Biochemist: The target is a bacterial HMA domain-containing protein: MKPFISLLTSLLLFAVSPGWAGAPQVVEIEVTGMTCPFCVYGTEKKLNKLQGVESADVSLKNKRARIFMKQGKSADLKAIRKAIVDAGFTPGEVIFQPDGSAK

The starting binder is a nanobody, numbered sequentially along its chain: DVQLVESGGGVVQPGGSLRLSCVASGYSIKDAQNGWYRQAPGKEREKVAHISTSGLTLYADSAKGRFTISRDESKNTVYLQMNSLRPEDTAAYYCRAINFERRRQYWGQGTLVTVSS

Predicted structure:
């Protein structure tokens, strides 16, 4: 029983969890304080370069940034807000959309 | 039902050009972020470019200065103009749409681009 069972169970421990990961997390955040006409481009570029971000979109008309995280990644709100500030905008209210969070 | 149909792939020599098209049906492309991804043999799929709902474009470093993403809302079509092609651009190219309101993403079937002398 002793050593051979341990060897067999080690094979089972190698099994990677199924890729049942839920829908990617989506974050929406208000963006106000339009201080630079080029800030939209800079904001979108900075957000798209953040770790774990799949894609980000900035709408001046709607005064919102929308950030789609890569599957299995959680949003870093501090980094998102900093990117908005560094680009010349003022981050406002955070609006989370349900993204099929893990149960 | 939503469909994305890519076309315009083919075989070209280094330095050549191709224009990829992605015709969307079942939704309006103005309501989505549209992008192009590629996957070379044995590599992970990577973003090449996207165009946001506001019309702003973003390019991967490997595509900057050579590729141009655009869209024509009247034809519900997204384009990738690829210039100065190199052998390392050889890949299957996929159109992607991310619809924020429906919380859905869509992929095309892919179109093959081969750059070889």

How does it sit?

Structural biologist: It has no reliably predicted placement. All structures and outcomes here are computed, not measured. Each step is compared with the baseline, the best design so far.

Biochemist: Would mutating the binder's leucine 58 to isoleucine and phenylalanine 100 to leucine make predicted binding worse or better?

Structural biologist: Neither. These CDR2 and CDR3 mutations keep both positions hydrophobic, and the placement stays uncertain.

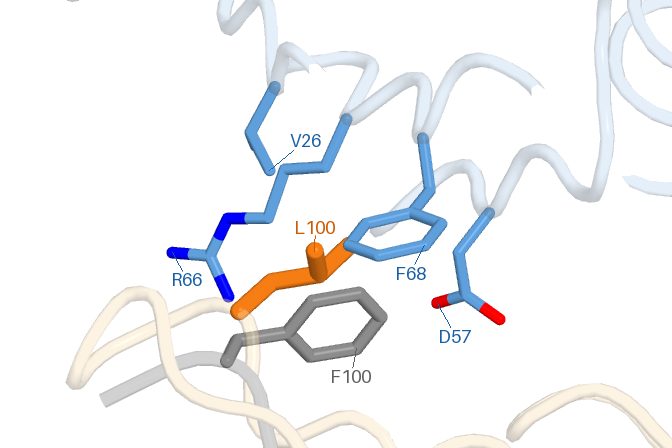
Phenylalanine 100 to leucine, old side chain gray and new orange, with target Asp57, Arg66 and Phe68 in blue. Throughout, dashed lines are the polar contacts of just the one model drawn; the text goes by what most predictions agree on, which may be fewer bonds.

Biochemist: Is serine 52 to asparagine, with threonine 53 to serine, bad news for predicted binding?

Structural biologist: It's neutral news. Both CDR2 positions stay polar, and no dependable pose emerges.

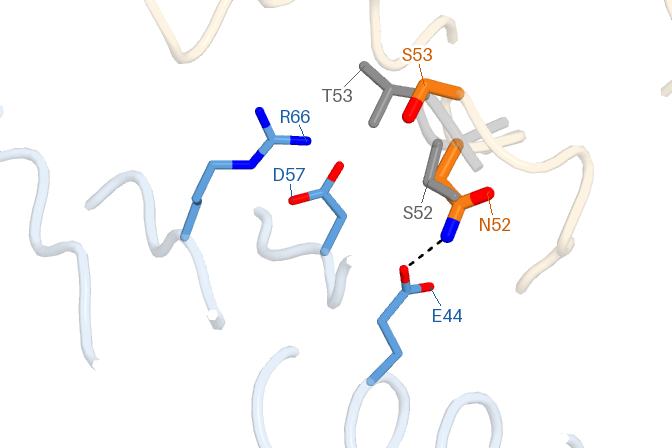
Serine 52 to asparagine and threonine 53 to serine, with target Glu44 and Asp57.

Biochemist: Do leucine 56 to glutamine and arginine 103 to serine leave modelled binding better or worse?

Structural biologist: Worse. CDR2 loses a hydrophobic side chain and CDR3 a charge, but there are no trustworthy contacts to interpret.

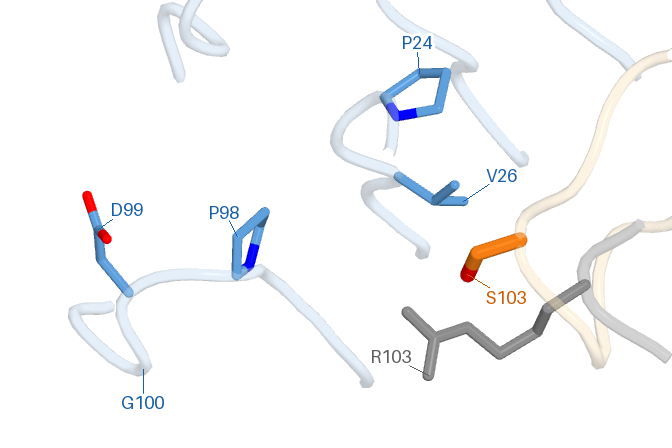
Arginine 103 to serine, with target Pro24, Val26 and Asp99.

Biochemist: Is serine 52 to arginine, plus phenylalanine 100 to leucine, a predicted downgrade?

Structural biologist: Yes. Position 52 becomes long and positive, though the unresolved pose leaves the cause open.

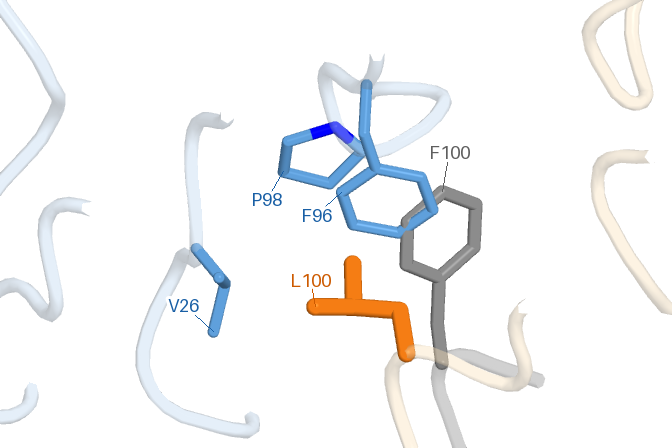
Phenylalanine 100 to leucine, old binder overlaid on the new pose, with target Val26 and Phe96.

Biochemist: Would leucine 58 to glutamate alone help or hurt predicted binding?

Structural biologist: Hurt. A charge replaces a hydrophobic group in a binder that still lacks a clear placement.

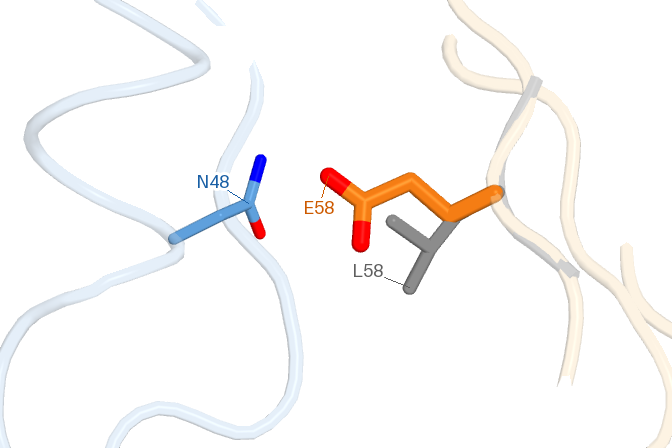
Leucine 58 to glutamate, old binder overlaid on the new pose, with target Asn48.

Biochemist: Is leucine 56 to lysine, with phenylalanine 100 to leucine, bad news?

Structural biologist: Yes, predicted binding suffers. Both polar replacements for Leu56 accompany losses, but neither comes alone.

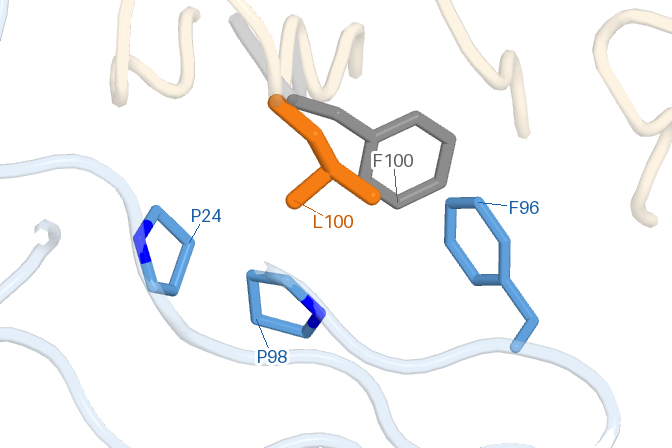
Phenylalanine 100 to leucine, old binder overlaid on the new pose, with target Pro24 and Phe96.

Biochemist: Tell me how leucine 58 to threonine and phenylalanine 100 to tyrosine compare with the baseline.

Structural biologist: Worse, in the prediction. Each adds a hydroxyl, with no identifiable partner while the pose is uncertain.

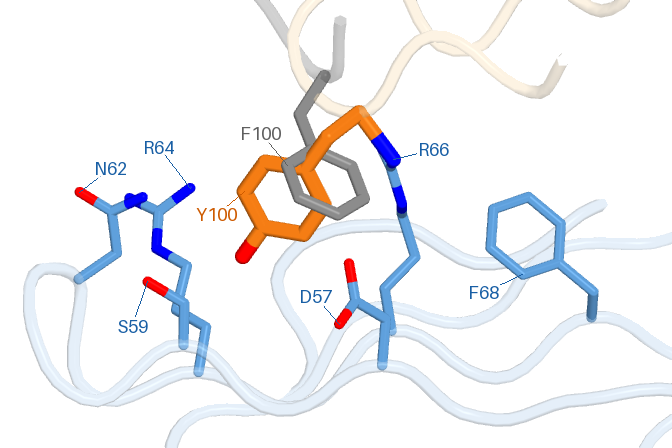
Phenylalanine 100 to tyrosine, with target Asp57, Arg66 and Phe68.

Biochemist: Should phenylalanine 100 to tyrosine, with arginine 103 to alanine, count as a downgrade?

Structural biologist: Yes, a predicted downgrade. No reliable contacts explain these CDR3 mutations.

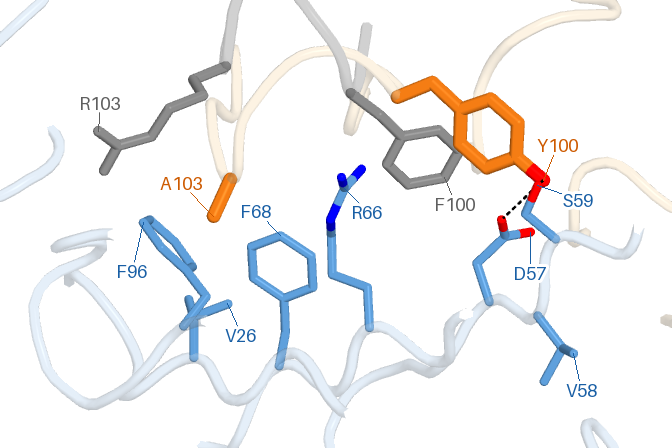
Phenylalanine 100 to tyrosine and arginine 103 to alanine, with target Val26, Arg66 and Phe68.

Biochemist: Would serine 52 to arginine and phenylalanine 100 to proline make modelled binding worse or better?

Structural biologist: Worse. Proline removes the aromatic ring and constrains the backbone, but the placement is too doubtful to assign blame.

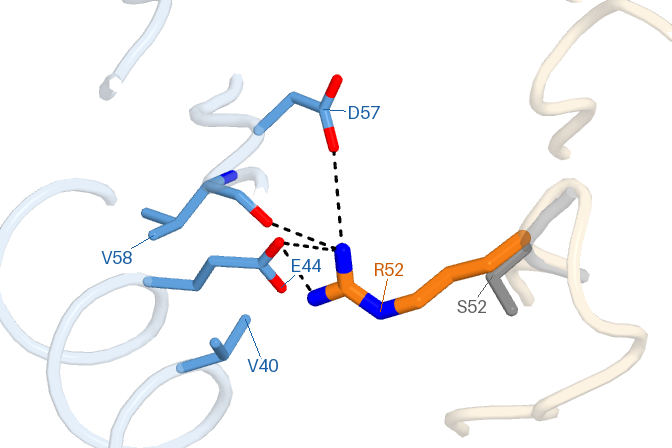
Serine 52 to arginine, old binder overlaid on the new pose, with target Glu44 and Asp57.

Biochemist: Is serine 52 to threonine bad news?

Structural biologist: No, predicted binding rises, and this becomes the baseline. A credible pose appears, with the binder's Thr52 hydrogen-bonding to and resting against Glu44 on a target helix. Threonine keeps serine's hydroxyl and adds a methyl, which may improve packing and orient that hydroxyl.

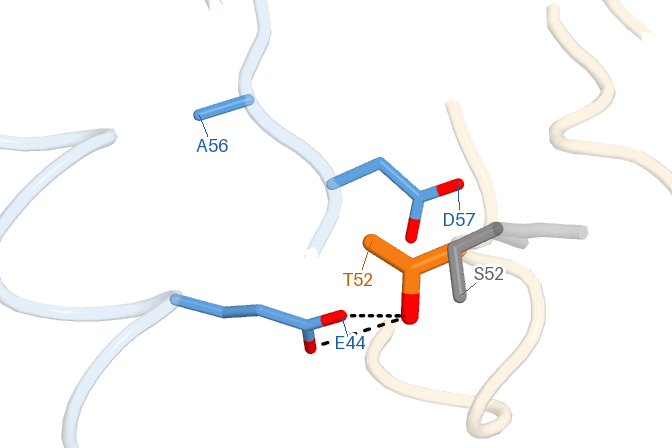
Serine 52 to threonine, with target Glu44, Ala56 and Asp57.

Biochemist: Do threonine 53 to arginine and glutamine 105 to serine leave predicted binding better or worse?

Structural biologist: Better, and both carry forward. Position 53 trades a hydrogen bond to the target's strand residue Asp57 for a salt bridge, despite approaching positive target Arg66. Ser105 in CDR3 grazes target Phe68, where glutamine had no lasting contact.

The binder's Gln33 also gains a hydrogen bond to the target's Ala56 backbone, its Lys47 a salt bridge to target Glu54, and its Phe100 packing against target Ser55. Neither mutation can take sole credit.

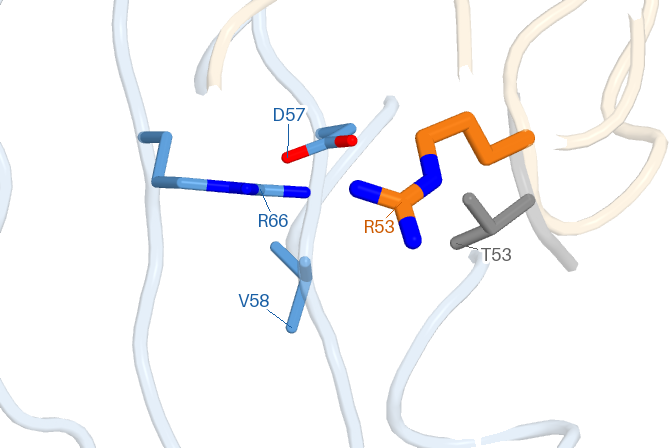
Threonine 53 to arginine, with target Asp57 and Arg66.

Biochemist: Is threonine 52 to serine, with phenylalanine 100 to leucine, a predicted downgrade?

Structural biologist: Yes, a large one, and the pose becomes unreliable. The binder's Thr52 holds target Glu44, while its Phe100 covers two target strands, Ser55 to Asp57 and Arg66 to Phe68. Losing the methyl, the broad ring or both could be responsible.

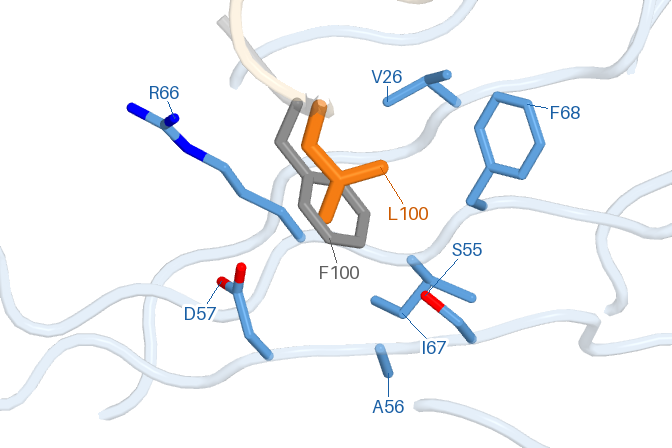
Phenylalanine 100 to leucine, with target Asp57, Arg66 and Phe68.

Biochemist: Would leucine 58 to glutamate and arginine 103 to threonine help or hurt modelled binding?

Structural biologist: Hurt badly, leaving no dependable pose. In the baseline, Leu58 rests on target Asn48, and Arg103 lies against target Val26 and Phe96 while salt-bridging Glu28. Threonine lacks that reach and charge, a plausible but unisolated cause.

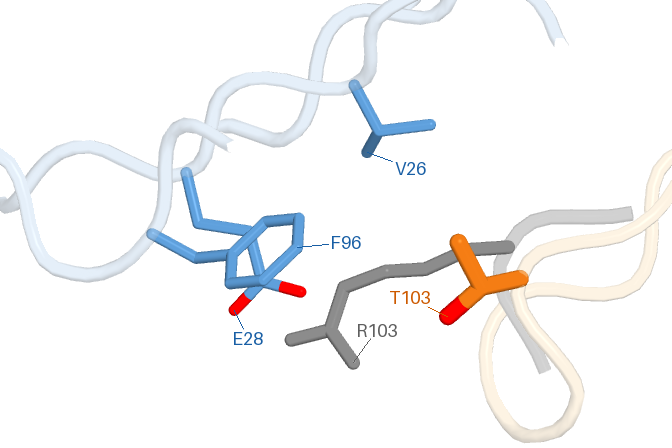
Arginine 103 to threonine, variant overlaid on the earlier pose, with target Val26, Glu28 and Phe96.

Biochemist: Are glutamine 33 to serine, isoleucine 98 to asparagine and arginine 103 to methionine bad news?

Structural biologist: Yes, predicted binding suffers, and the pose moves. Position 33 in CDR1 exchanges hydrogen bonds to target Ser55 and the Ala56 backbone for one to Asp57. Asn98 in CDR3 still touches target Phe68 and adds a hydrogen bond to Ser55.

Met103 packs against target Val26, Arg66 and Gln97 but cannot salt-bridge Glu28, and the binder's Arg53 loses its bridge to target Asp57. The new contacts apparently don't compensate.

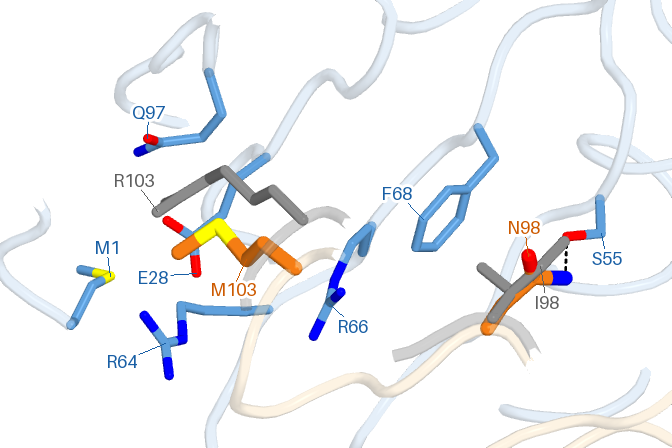
Arginine 103 to methionine and isoleucine 98 to asparagine, old binder overlaid on the new pose, with target Glu28, Ser55 and Phe68.

Biochemist: Tell me how glutamine 33 to asparagine and arginine 104 to alanine fare against the baseline.

Structural biologist: Better, by prediction, so both stay. The shorter Asn33 amide keeps both hydrogen bonds, to target Ser55 and the Ala56 backbone. Ala104 only brushes target Phe68, as arginine does, and the binder's Phe100 leaves target Ser55. These contacts don't explain the gain.

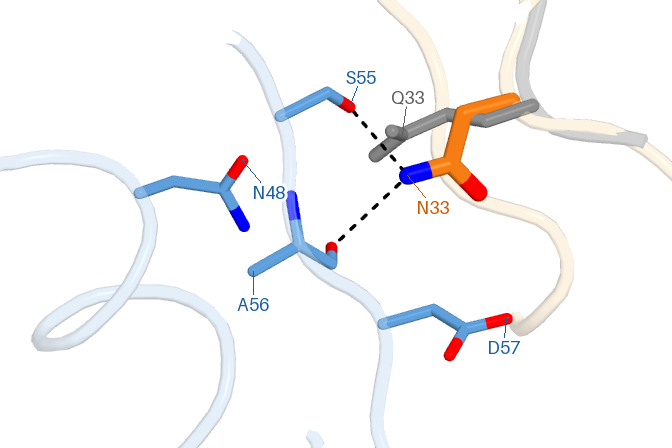
Glutamine 33 to asparagine, with target Ser55 and Ala56.

Biochemist: Is serine 54 to glutamate, plus leucine 58 to tyrosine, a predicted downgrade?

Structural biologist: Yes, a steep one. The binder's Ser54, in CDR2, hydrogen-bonds to target Glu44 and, through backbone, to Tyr41. Glutamate still touches Tyr41 but loses both bonds and brings negative charge near target Asp57, probably a poor match. Tyr58 reaches target Lys45 as well as Asn48, while the binder's Leu56 loses Lys45.

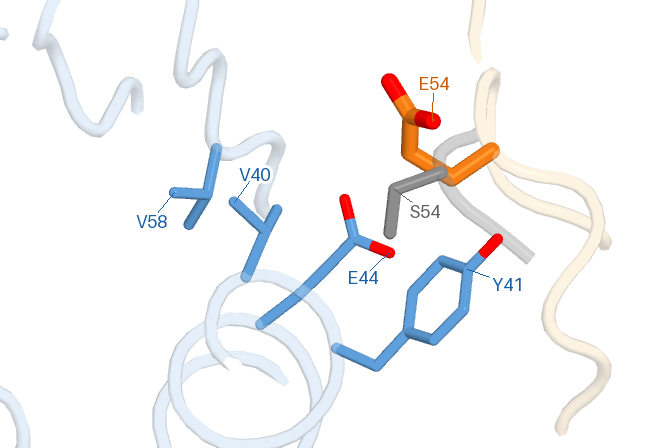
Serine 54 to glutamate, with target Tyr41 and Glu44.

Biochemist: Would asparagine 33 to phenylalanine, serine 54 to arginine and phenylalanine 100 to leucine make predicted binding worse or better?

Structural biologist: Much worse, with a shifted pose. Phe33 touches target Ser55 but cannot make the amide's hydrogen bonds. Leu100 keeps only target Arg66 and Phe68 from the ring's wide footprint. Arg54 salt-bridges target Glu44 and bonds to the Val58 backbone but leaves Tyr41. Both charges at 54 accompany large losses, so small size may matter there, though other mutations confound this.

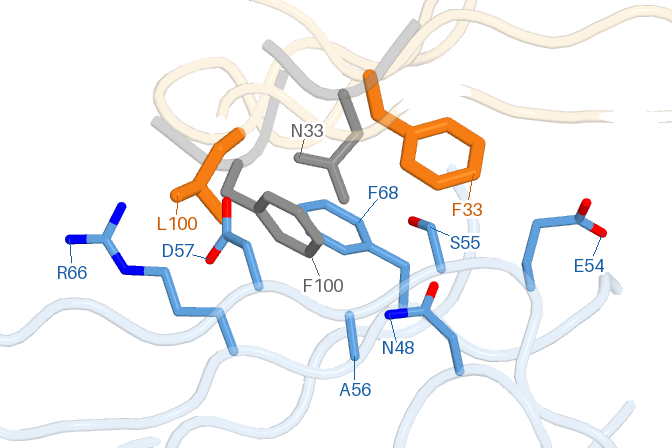
Phenylalanine 100 to leucine and asparagine 33 to phenylalanine, with target Ser55, Arg66 and Phe68.

Biochemist: Are isoleucine 29 to valine, asparagine 34 to histidine and leucine 58 to glutamate bad news?

Structural biologist: No, predicted binding improves, giving a new baseline. Neither CDR1 position contacts the target steadily, before or after. Glu58 swaps leucine's packing on target Asn48 for faint contact with Lys45, Asn48 and Lys49. The binder's His50 moves its hydrogen bond from target Asn48 to Ser55, which both His50 and Ile98 now pack against.

The nearby lysines might suit glutamate, but the same mutation loses earlier, alone and paired, so any benefit seems to depend on context.

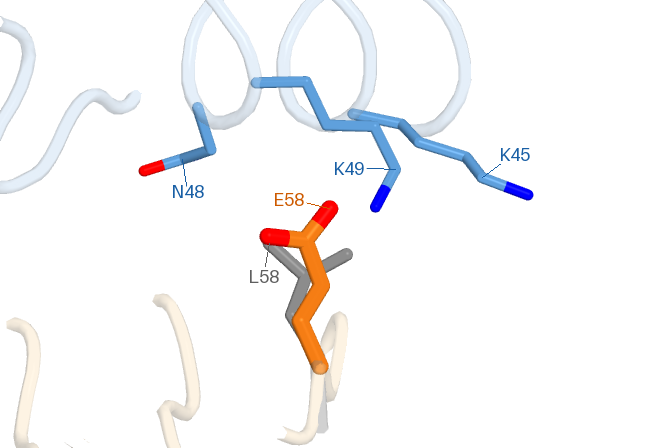
Leucine 58 to glutamate, with target Lys45, Asn48 and Lys49.

Biochemist: Does lysine 30 to serine leave modelled binding better or worse?

Structural biologist: About equal, so the baseline stands. Neither side chain at this CDR1 position steadily touches the target.

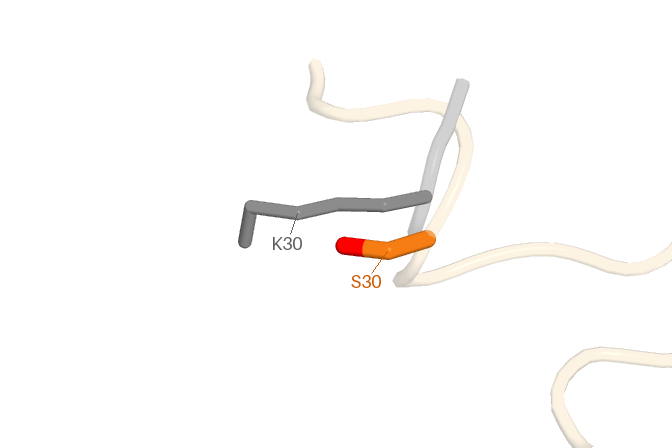
Lysine 30 to serine, with no target residue close enough to draw.

Biochemist: Which design is best overall?

Structural biologist: The one carrying Val29, Asn33, His34, Thr52, Arg53, Glu58, Ala104 and Ser105. Its predicted interface is confident and far better than the start's: DVQLVESGGGVVQPGGSLRLSCVASGYSVKDANHGWYRQAPGKEREKVAHITRSGLTEYADSAKGRFTISRDESKNTVYLQMNSLRPEDTAAYYCRAINFERRASYWGQGTLVTVSS

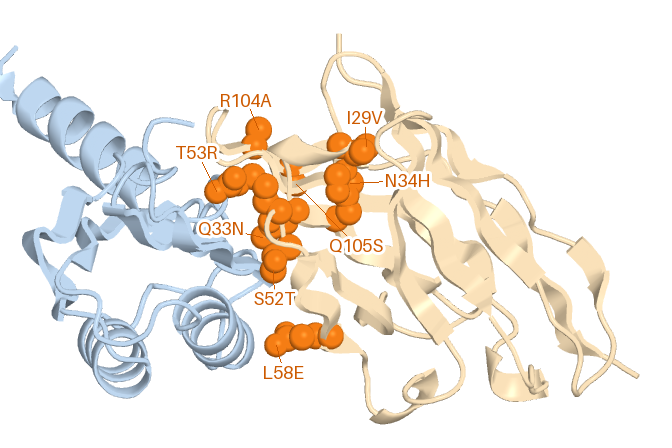
The final complex, target pale blue and binder pale orange, with side chains differing from the start as orange spheres.

Biochemist: What does this target want from a binder?

Structural biologist: Against its helix, the predictions favor small hydroxyl side chains, Thr52 and Ser54, bonding to target Glu44, with the binder's Leu56 packing alongside. Along its strands, they favor an amide at binder position 33 for Ser55 and the Ala56 backbone, and the binder's Ile98 and aromatic Phe100 against Phe68.

Complementary charges surround this: binder Arg53 with target Asp57, Arg103 with target Glu28, Lys47 and Arg96 with target Glu54, and Glu101 with target Arg66. Those last three binder residues are never varied.

The predictions argue against large charged residues at binder positions 52 or 54, a bulky hydrophobe at 33, and giving up Phe100 or Arg103, although all those warnings rest on combined mutations.